Client: The target is a SnoaL-like domain-containing protein: MVSKEIRDIIENYLEAYNSFETERMVELLDSDIKFRNISNGETTTETRGIQAFRELAEQSSTMFSSRRQTITDYSVINDKVEVGIDYEGILAVDFPNGLKSGDKLQLKGKTTFKINEGKISLIEDYS
The starting binder is: SKYLLTFLNPFLSWMEREEAMEVLEELKQWVLEEADDPEEVEREFEEYREALRRAFDAFERAQQ

Structure prediction before any mutation:
């Protein structure tokens, strides 16, 4: 069972993400925040600390004209909260594989959060 | 450059292997056009390419 306090923190983080409000995202993070992308069990990218995270968030926002992560479910695994995510975004750029600016991308994934003392200390995006 | 790869990682992982590698190469060329240190860009993209290749290999093993 995920407490209301923890749910509120995660939901505020995603609302800030969906609204392109990078500083609101950063305000919810522990100063030693760790972020990882994990694809099919392999860590493909990792950042540590507020500055690296802010730079990631700011750069990533330029690839989409709109984006949204919607929560589908919560679960608790050990001391982490696992959140099911429906992701969609509309591209702002063209790619050589035929995707164009204005195209919608959709995927399902999950994100694991760890919260320490009211701040997010770990984010792992699984795909 | 790491930031671009980090953001696109979920989408690259959902593509077919060949498509993903084509997109990755185009991203590298975009970064190289304004790079102060092209050798660093090449190293970062090669590290990421190897990680992405491993992710595709793991996915294909799970299909068995």

Consultant: Every structure and binding change here is a computational prediction, not a measurement.

Client: Does N9W, in the binder's first helix, hurt binding?

Consultant: Yes, predicted binding drops. A small polar amide becomes a bulky indole, but neither version has a reliable placement on the target, so contacts can't explain why.

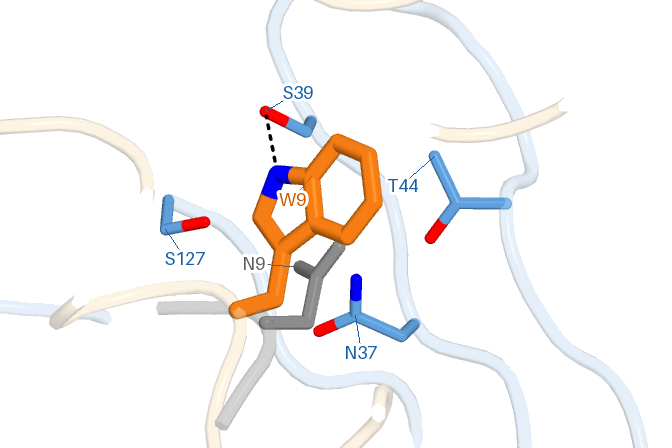
N9W, with the old side chain gray, the new one orange, and target Asn37, Ser39, Thr44 and Ser127 blue. In every panel, a dashed line is a polar contact in that particular model; the text counts only contacts that most of the models share.

Client: If the L8R mutant were built, would it beat the start?

Consultant: Probably not; it is predicted to fall short. This puts a charge in place of a hydrophobic first-helix residue, and the binding mode stays uncertain.

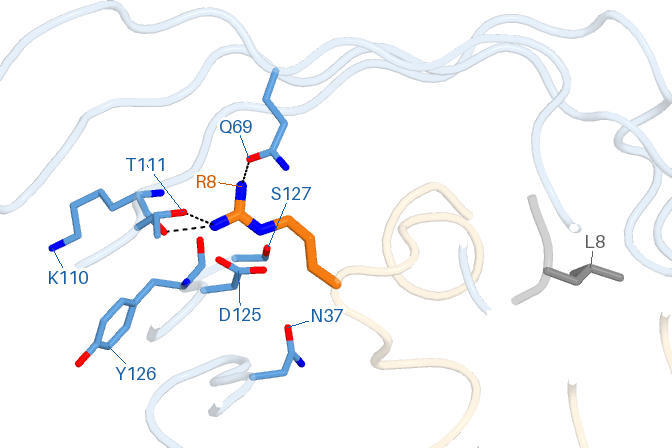
L8R, with the old binder overlaid on the new pose, near target Asn37, Gln69, Asp125 and Tyr126.

Client: Might E19I, in the second helix, bind more poorly?

Consultant: Yes, poorer binding is expected. An acid gives way to a branched hydrocarbon, with no dependable contacts to interpret.

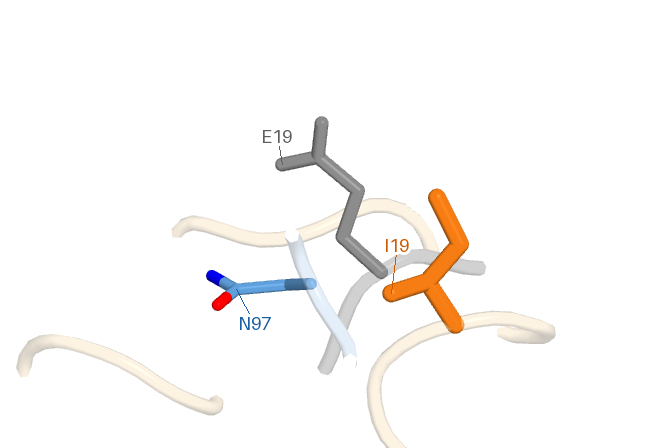
E19I with target Asn97.

Client: A55V, in the third helix: keep or toss?

Consultant: Toss; modelled binding worsens. Valine is bulkier and suits helices less than alanine, though without a settled pose the cause is unclear. The start remains the running best.

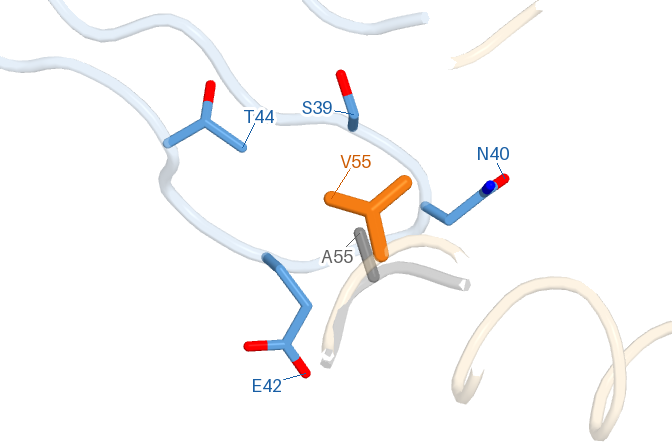
A55V with target Ser39, Asn40, Glu42 and Thr44.

Client: Does F59K, further along that helix, hurt binding?

Consultant: No, it is predicted to help, and this mutant becomes the running best. The binder now takes a credible pose, with its Lys59 against target Asn40. A flexible, charged side chain plausibly suits that polar loop better than an aromatic ring.

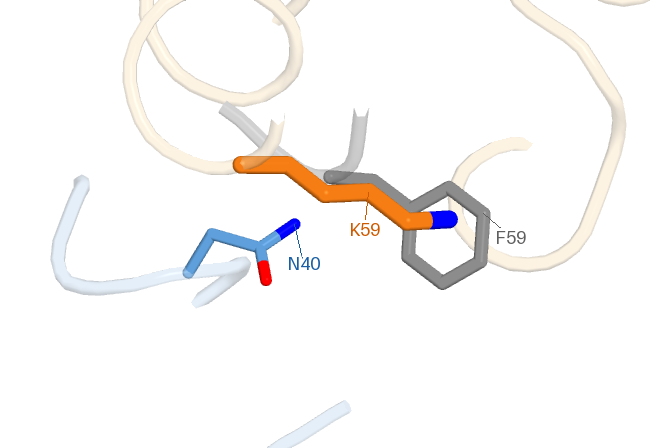
F59K with target Asn40.

Client: Would K59R beat the running best?

Consultant: Probably not; they are predicted to be about even. Both side chains rest against target Asn40, suggesting that either long, basic residue serves. The binder keeps Lys59.

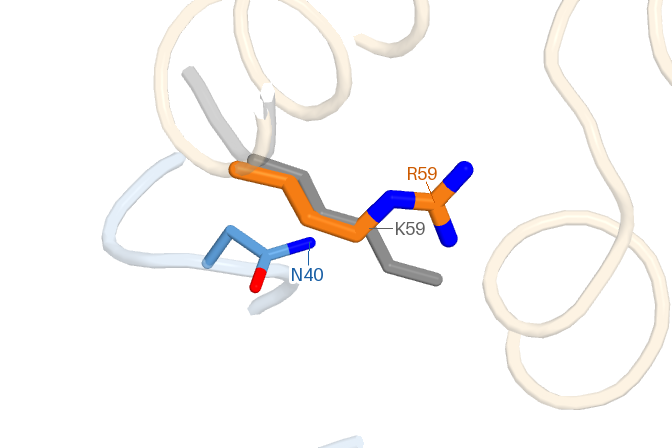
K59R with target Asn40.

Client: Might F7N, in the first helix, weaken binding?

Consultant: No; better binding is expected, and the swap carries forward. Binder Phe7 lay against target Met63 and Phe64. Asn7 touches target Ser60 and Met63, and hydrogen-bonds to Gln59 and the Leu56 backbone. Binder Leu8 takes over from Leu4 against target Met63, while binder Phe11 reaches target Phe64, so the gain may reflect repacking as well as the new bonds.

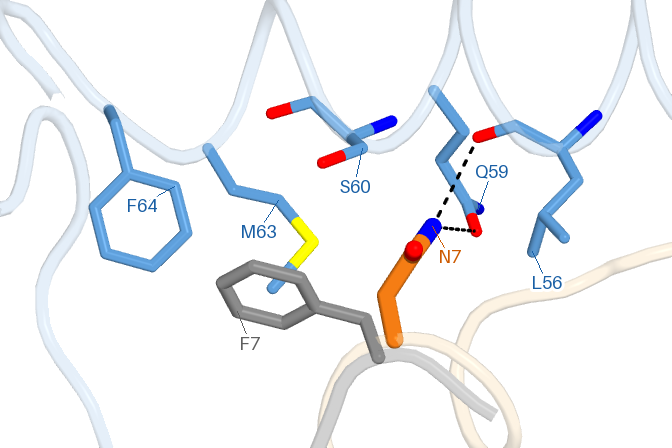
F7N with target Leu56, Gln59, Ser60, Met63 and Phe64.

Client: N9D: keep or toss?

Consultant: Toss; predicted binding worsens sharply. Binder Asn9 hydrogen-bonds to Ser39 and Thr44 on the target's strands, whereas aspartate bonds to Asn37, Thr44 and Thr45, and the pose shifts. Despite new contacts elsewhere, binder Tyr3 leaves target Glu55 and Leu56, and binder Thr6 leaves target Phe35. The site seems to prefer a neutral amide, which can donate hydrogen bonds as well as accept them.

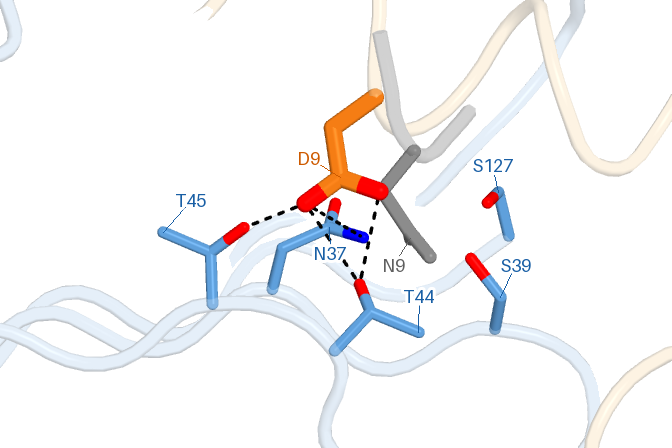
N9D with target Asn37, Ser39, Thr44 and Thr45.

Client: Does E19L hurt binding?

Consultant: Yes, severely in the prediction, and the binder loses its clear placement. Its Glu19 only grazes target Asn97, so direct contacts don't account for a loss this large.

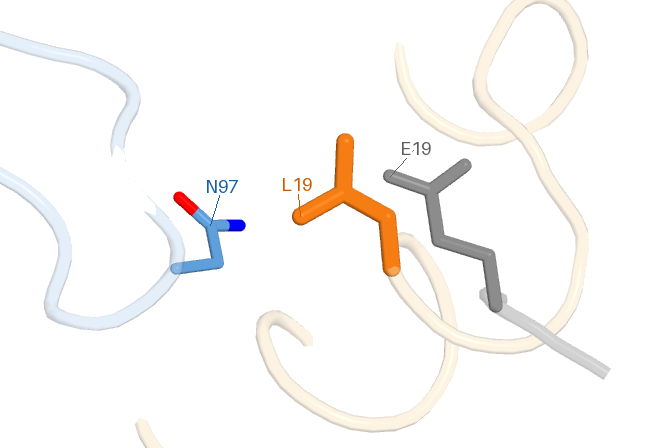
E19L with target Asn97.

Client: Assuming L8K were built, would it outdo the running best?

Consultant: Probably not; it is predicted to fall far short, with no trustworthy pose. Binder Leu8 nestles against target Met63 and Phe95, and burying a charge in that hydrophobic patch is probably costly.

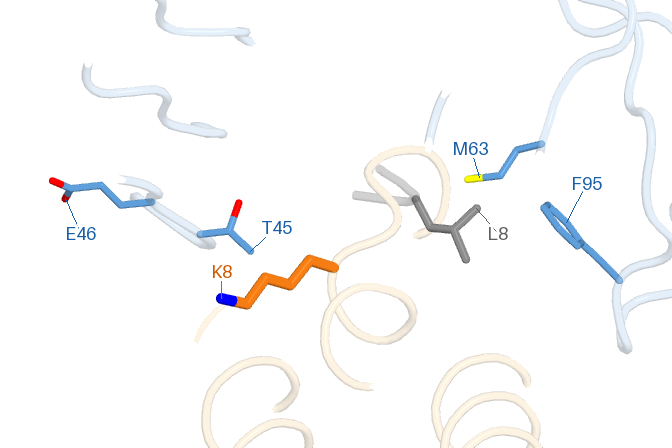
L8K overlaid on the earlier pose, with target Thr45, Glu46, Met63 and Phe95.

Client: Might N9W bind more poorly when made on the current running best?

Consultant: Yes, far poorer binding is expected, and the pose becomes uncertain. Tryptophan likely cannot fit where binder Asn9 meets target Asn37, or reproduce its bonds to target Ser39 and Thr44.

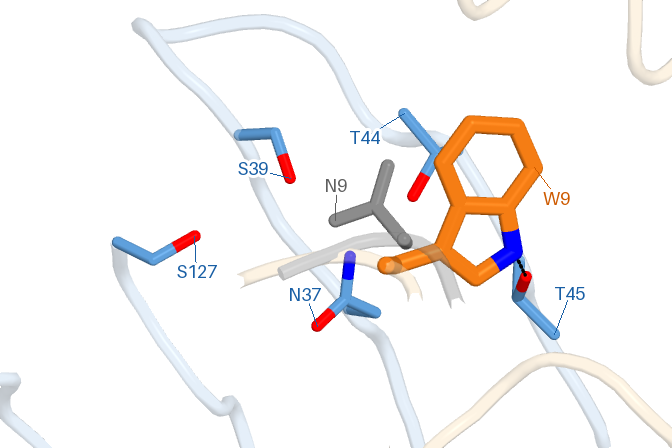
N9W with target Asn37, Ser39, Thr44 and Thr45.

Client: Y3F/Y48Q: keep or toss?

Consultant: Toss; computed binding is much worse, with no convincing placement. In the binder's first helix, Tyr3 lies across target Thr47, Ala52, Glu55 and Leu56. In its third, Tyr48 covers target Thr44 and Thr45. One swap removes a hydroxyl and the other an aromatic ring, and this mutant alone can't separate their effects.

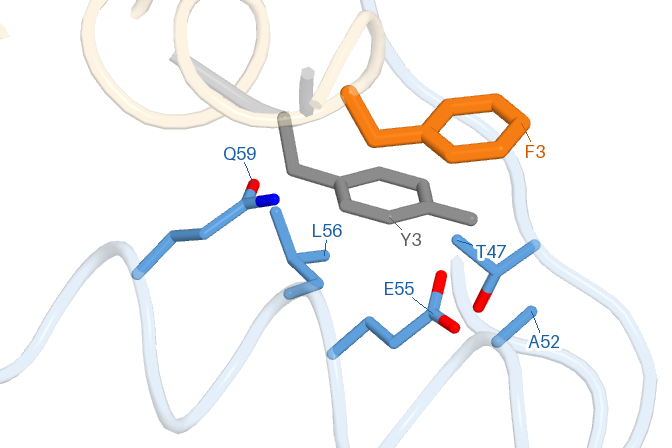
Y3F with target Thr47, Ala52, Glu55, Leu56 and Gln59.

Client: Does W14R, at the end of the first helix, hurt binding?

Consultant: No, modelled binding improves, giving a new running best. Arginine keeps tryptophan's contact with target Leu107, reaches Ser127 and hydrogen-bonds to the Lys108 backbone. Binder Asn9 and Ser13 also gain bonds to target Ser127. Arginine's long stem apparently preserves the packing while its tip engages the target's strand.

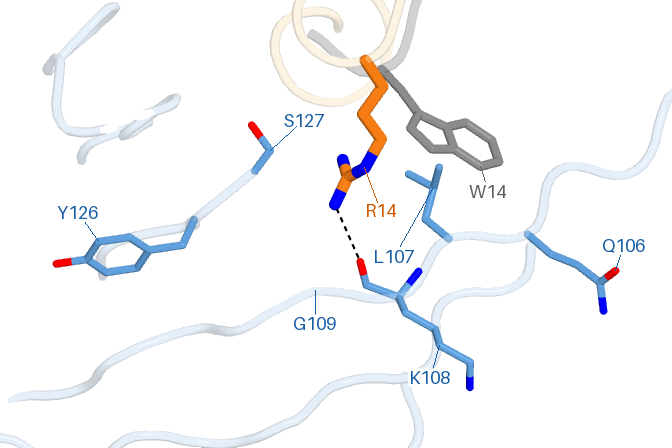
W14R with target Leu107, Lys108 and Ser127.

Client: Would an N9L mutant beat that?

Consultant: Probably not; it is expected to fall well short, and its pose is unresolved. Leucine is close to asparagine in size but cannot make its hydrogen bonds to target Ser39, Thr44 and Ser127. Taken with aspartate and tryptophan, this suggests the position needs the amide itself.

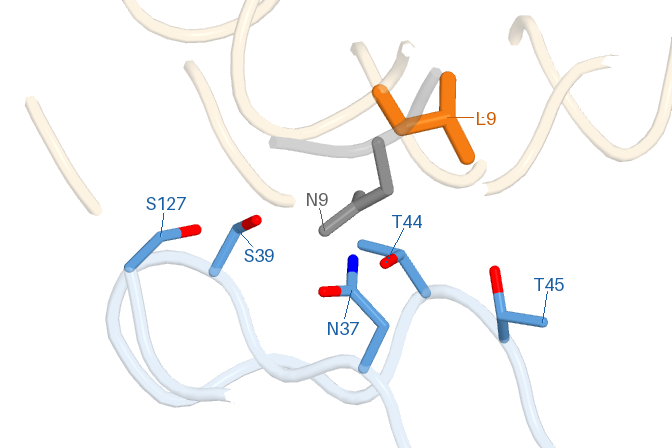
N9L with target Asn37, Ser39, Thr44 and Ser127.

Client: Might V23E, in the second helix, bind more poorly?

Consultant: Yes, much poorer binding is predicted, without a dependable pose. Binder Val23 sits against Asn97 in a target loop. A longer, charged side chain may disturb that fit or the binder's own helix packing.

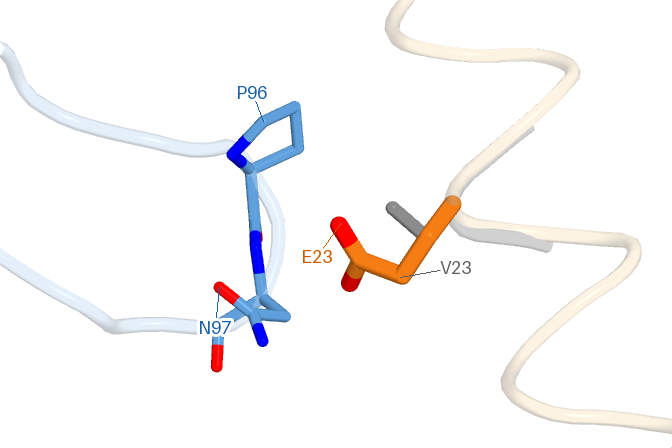
V23E overlaid on the earlier pose, with target Pro96 and Asn97.

Client: Y48H: keep or toss?

Consultant: Toss; predicted binding falls steeply and the placement becomes doubtful. Histidine's smaller, more polar ring probably can't cover target Thr44 and Thr45 as binder Tyr48 does.

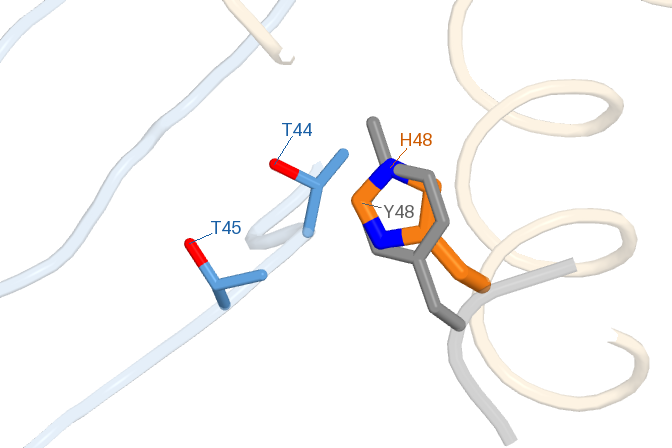
Y48H with target Thr44 and Thr45.

Client: Does N7V/E26R hurt binding?

Consultant: No, the pair is predicted to help, and both swaps join the running best. Binder Val7 gives up asparagine's hydrogen bonds but fits against target Gln59, Ser60 and Met63. In the second helix, binder Arg26 keeps glutamate's contact with target Pro96 and adds a hydrogen bond to its backbone. Binder Tyr3 gains contact with target Gln59 and binder Leu4 regains target Met63, while binder Asn9 loses its bond to target Ser127. Either swap, or both, could be responsible.

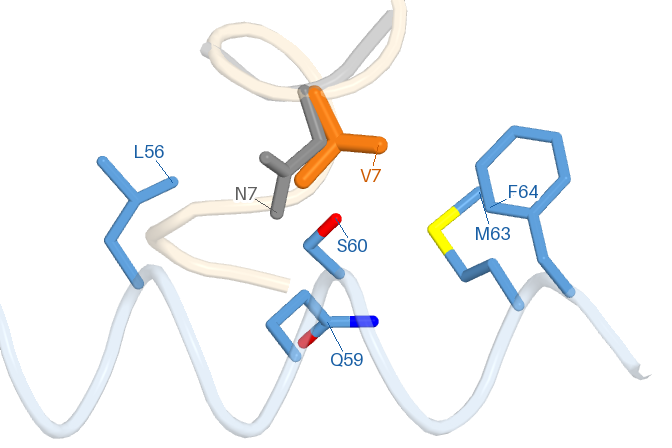
N7V with target Leu56, Gln59, Ser60, Met63 and Phe64.

Client: If Y3F were built alone, would it beat the running best?

Consultant: Probably not; computed binding is about even, so the binder keeps Tyr3. Phenylalanine loses the hydrogen bond to target Glu55 but retains the ring's contacts, and binder Arg14 replaces Ser13 in bonding to target Ser127. The ring seems to matter more than the hydroxyl. That points to Y48Q as the likelier problem in Y3F/Y48Q, although the background has since changed.

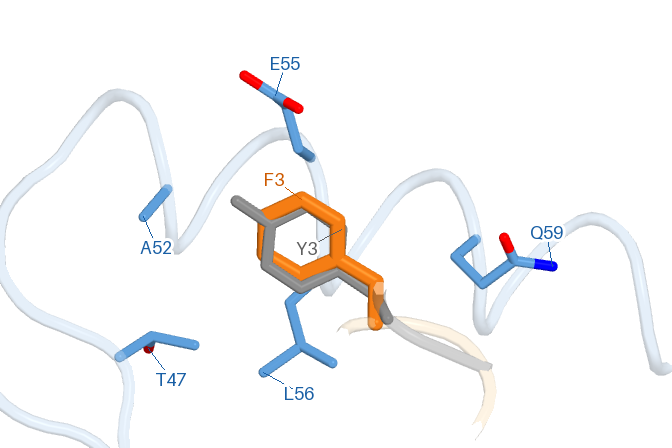
Y3F with target Thr47, Ala52, Glu55, Leu56 and Gln59.

Client: Which design ranks best overall?

Consultant: The one carrying F7V/W14R/E26R/F59K relative to the start. It is predicted to bind far better, through a confidently modelled interface.
Its sequence is: SKYLLTVLNPFLSRMEREEAMEVLERLKQWVLEEADDPEEVEREFEEYREALRRAFDAKERAQQ

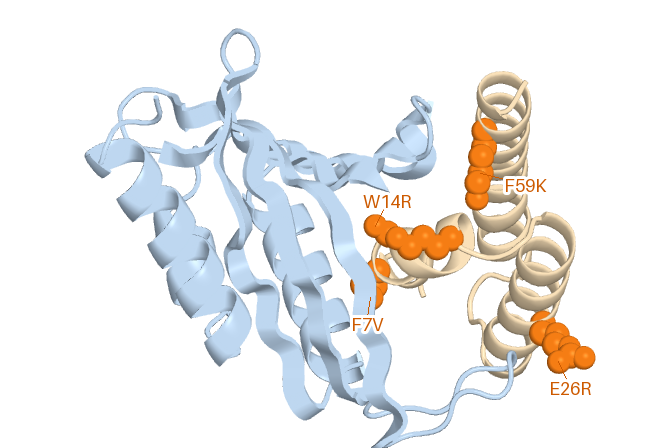
The whole final complex, with the target pale blue, the binder pale orange and the side chains that differ from the start as orange spheres.

Client: What does this target want from a binder?

Consultant: The predictions favor a first helix that combines hydrophobic packing with precise hydrogen bonds. For packing, that means an aromatic ring at binder position 3 against target Leu56 and its neighbours, binder Leu8 against target Met63 and Phe95, and binder Phe11 against target Phe64, Leu105 and Leu107. Position 7 does better with something smaller than phenylalanine: asparagine, or valine when paired with binder Arg26. For hydrogen bonds, they favor binder Asn9 at target Ser39 and Thr44, and binder Arg14 at the target's Lys108 backbone.

The other helices hold the flanks. Binder Val23 and Arg26 meet the target loop at Asn97 and Pro96, binder Tyr48 covers target Thr44 and Thr45, and lysine or arginine at binder position 59 suits target Asn40. The predictions argue against a positive charge at binder position 8, an acid at 23, replacing Asn9, or shrinking Tyr48. For less clear reasons, they also disfavor branched hydrophobic residues at 19 and valine at 55.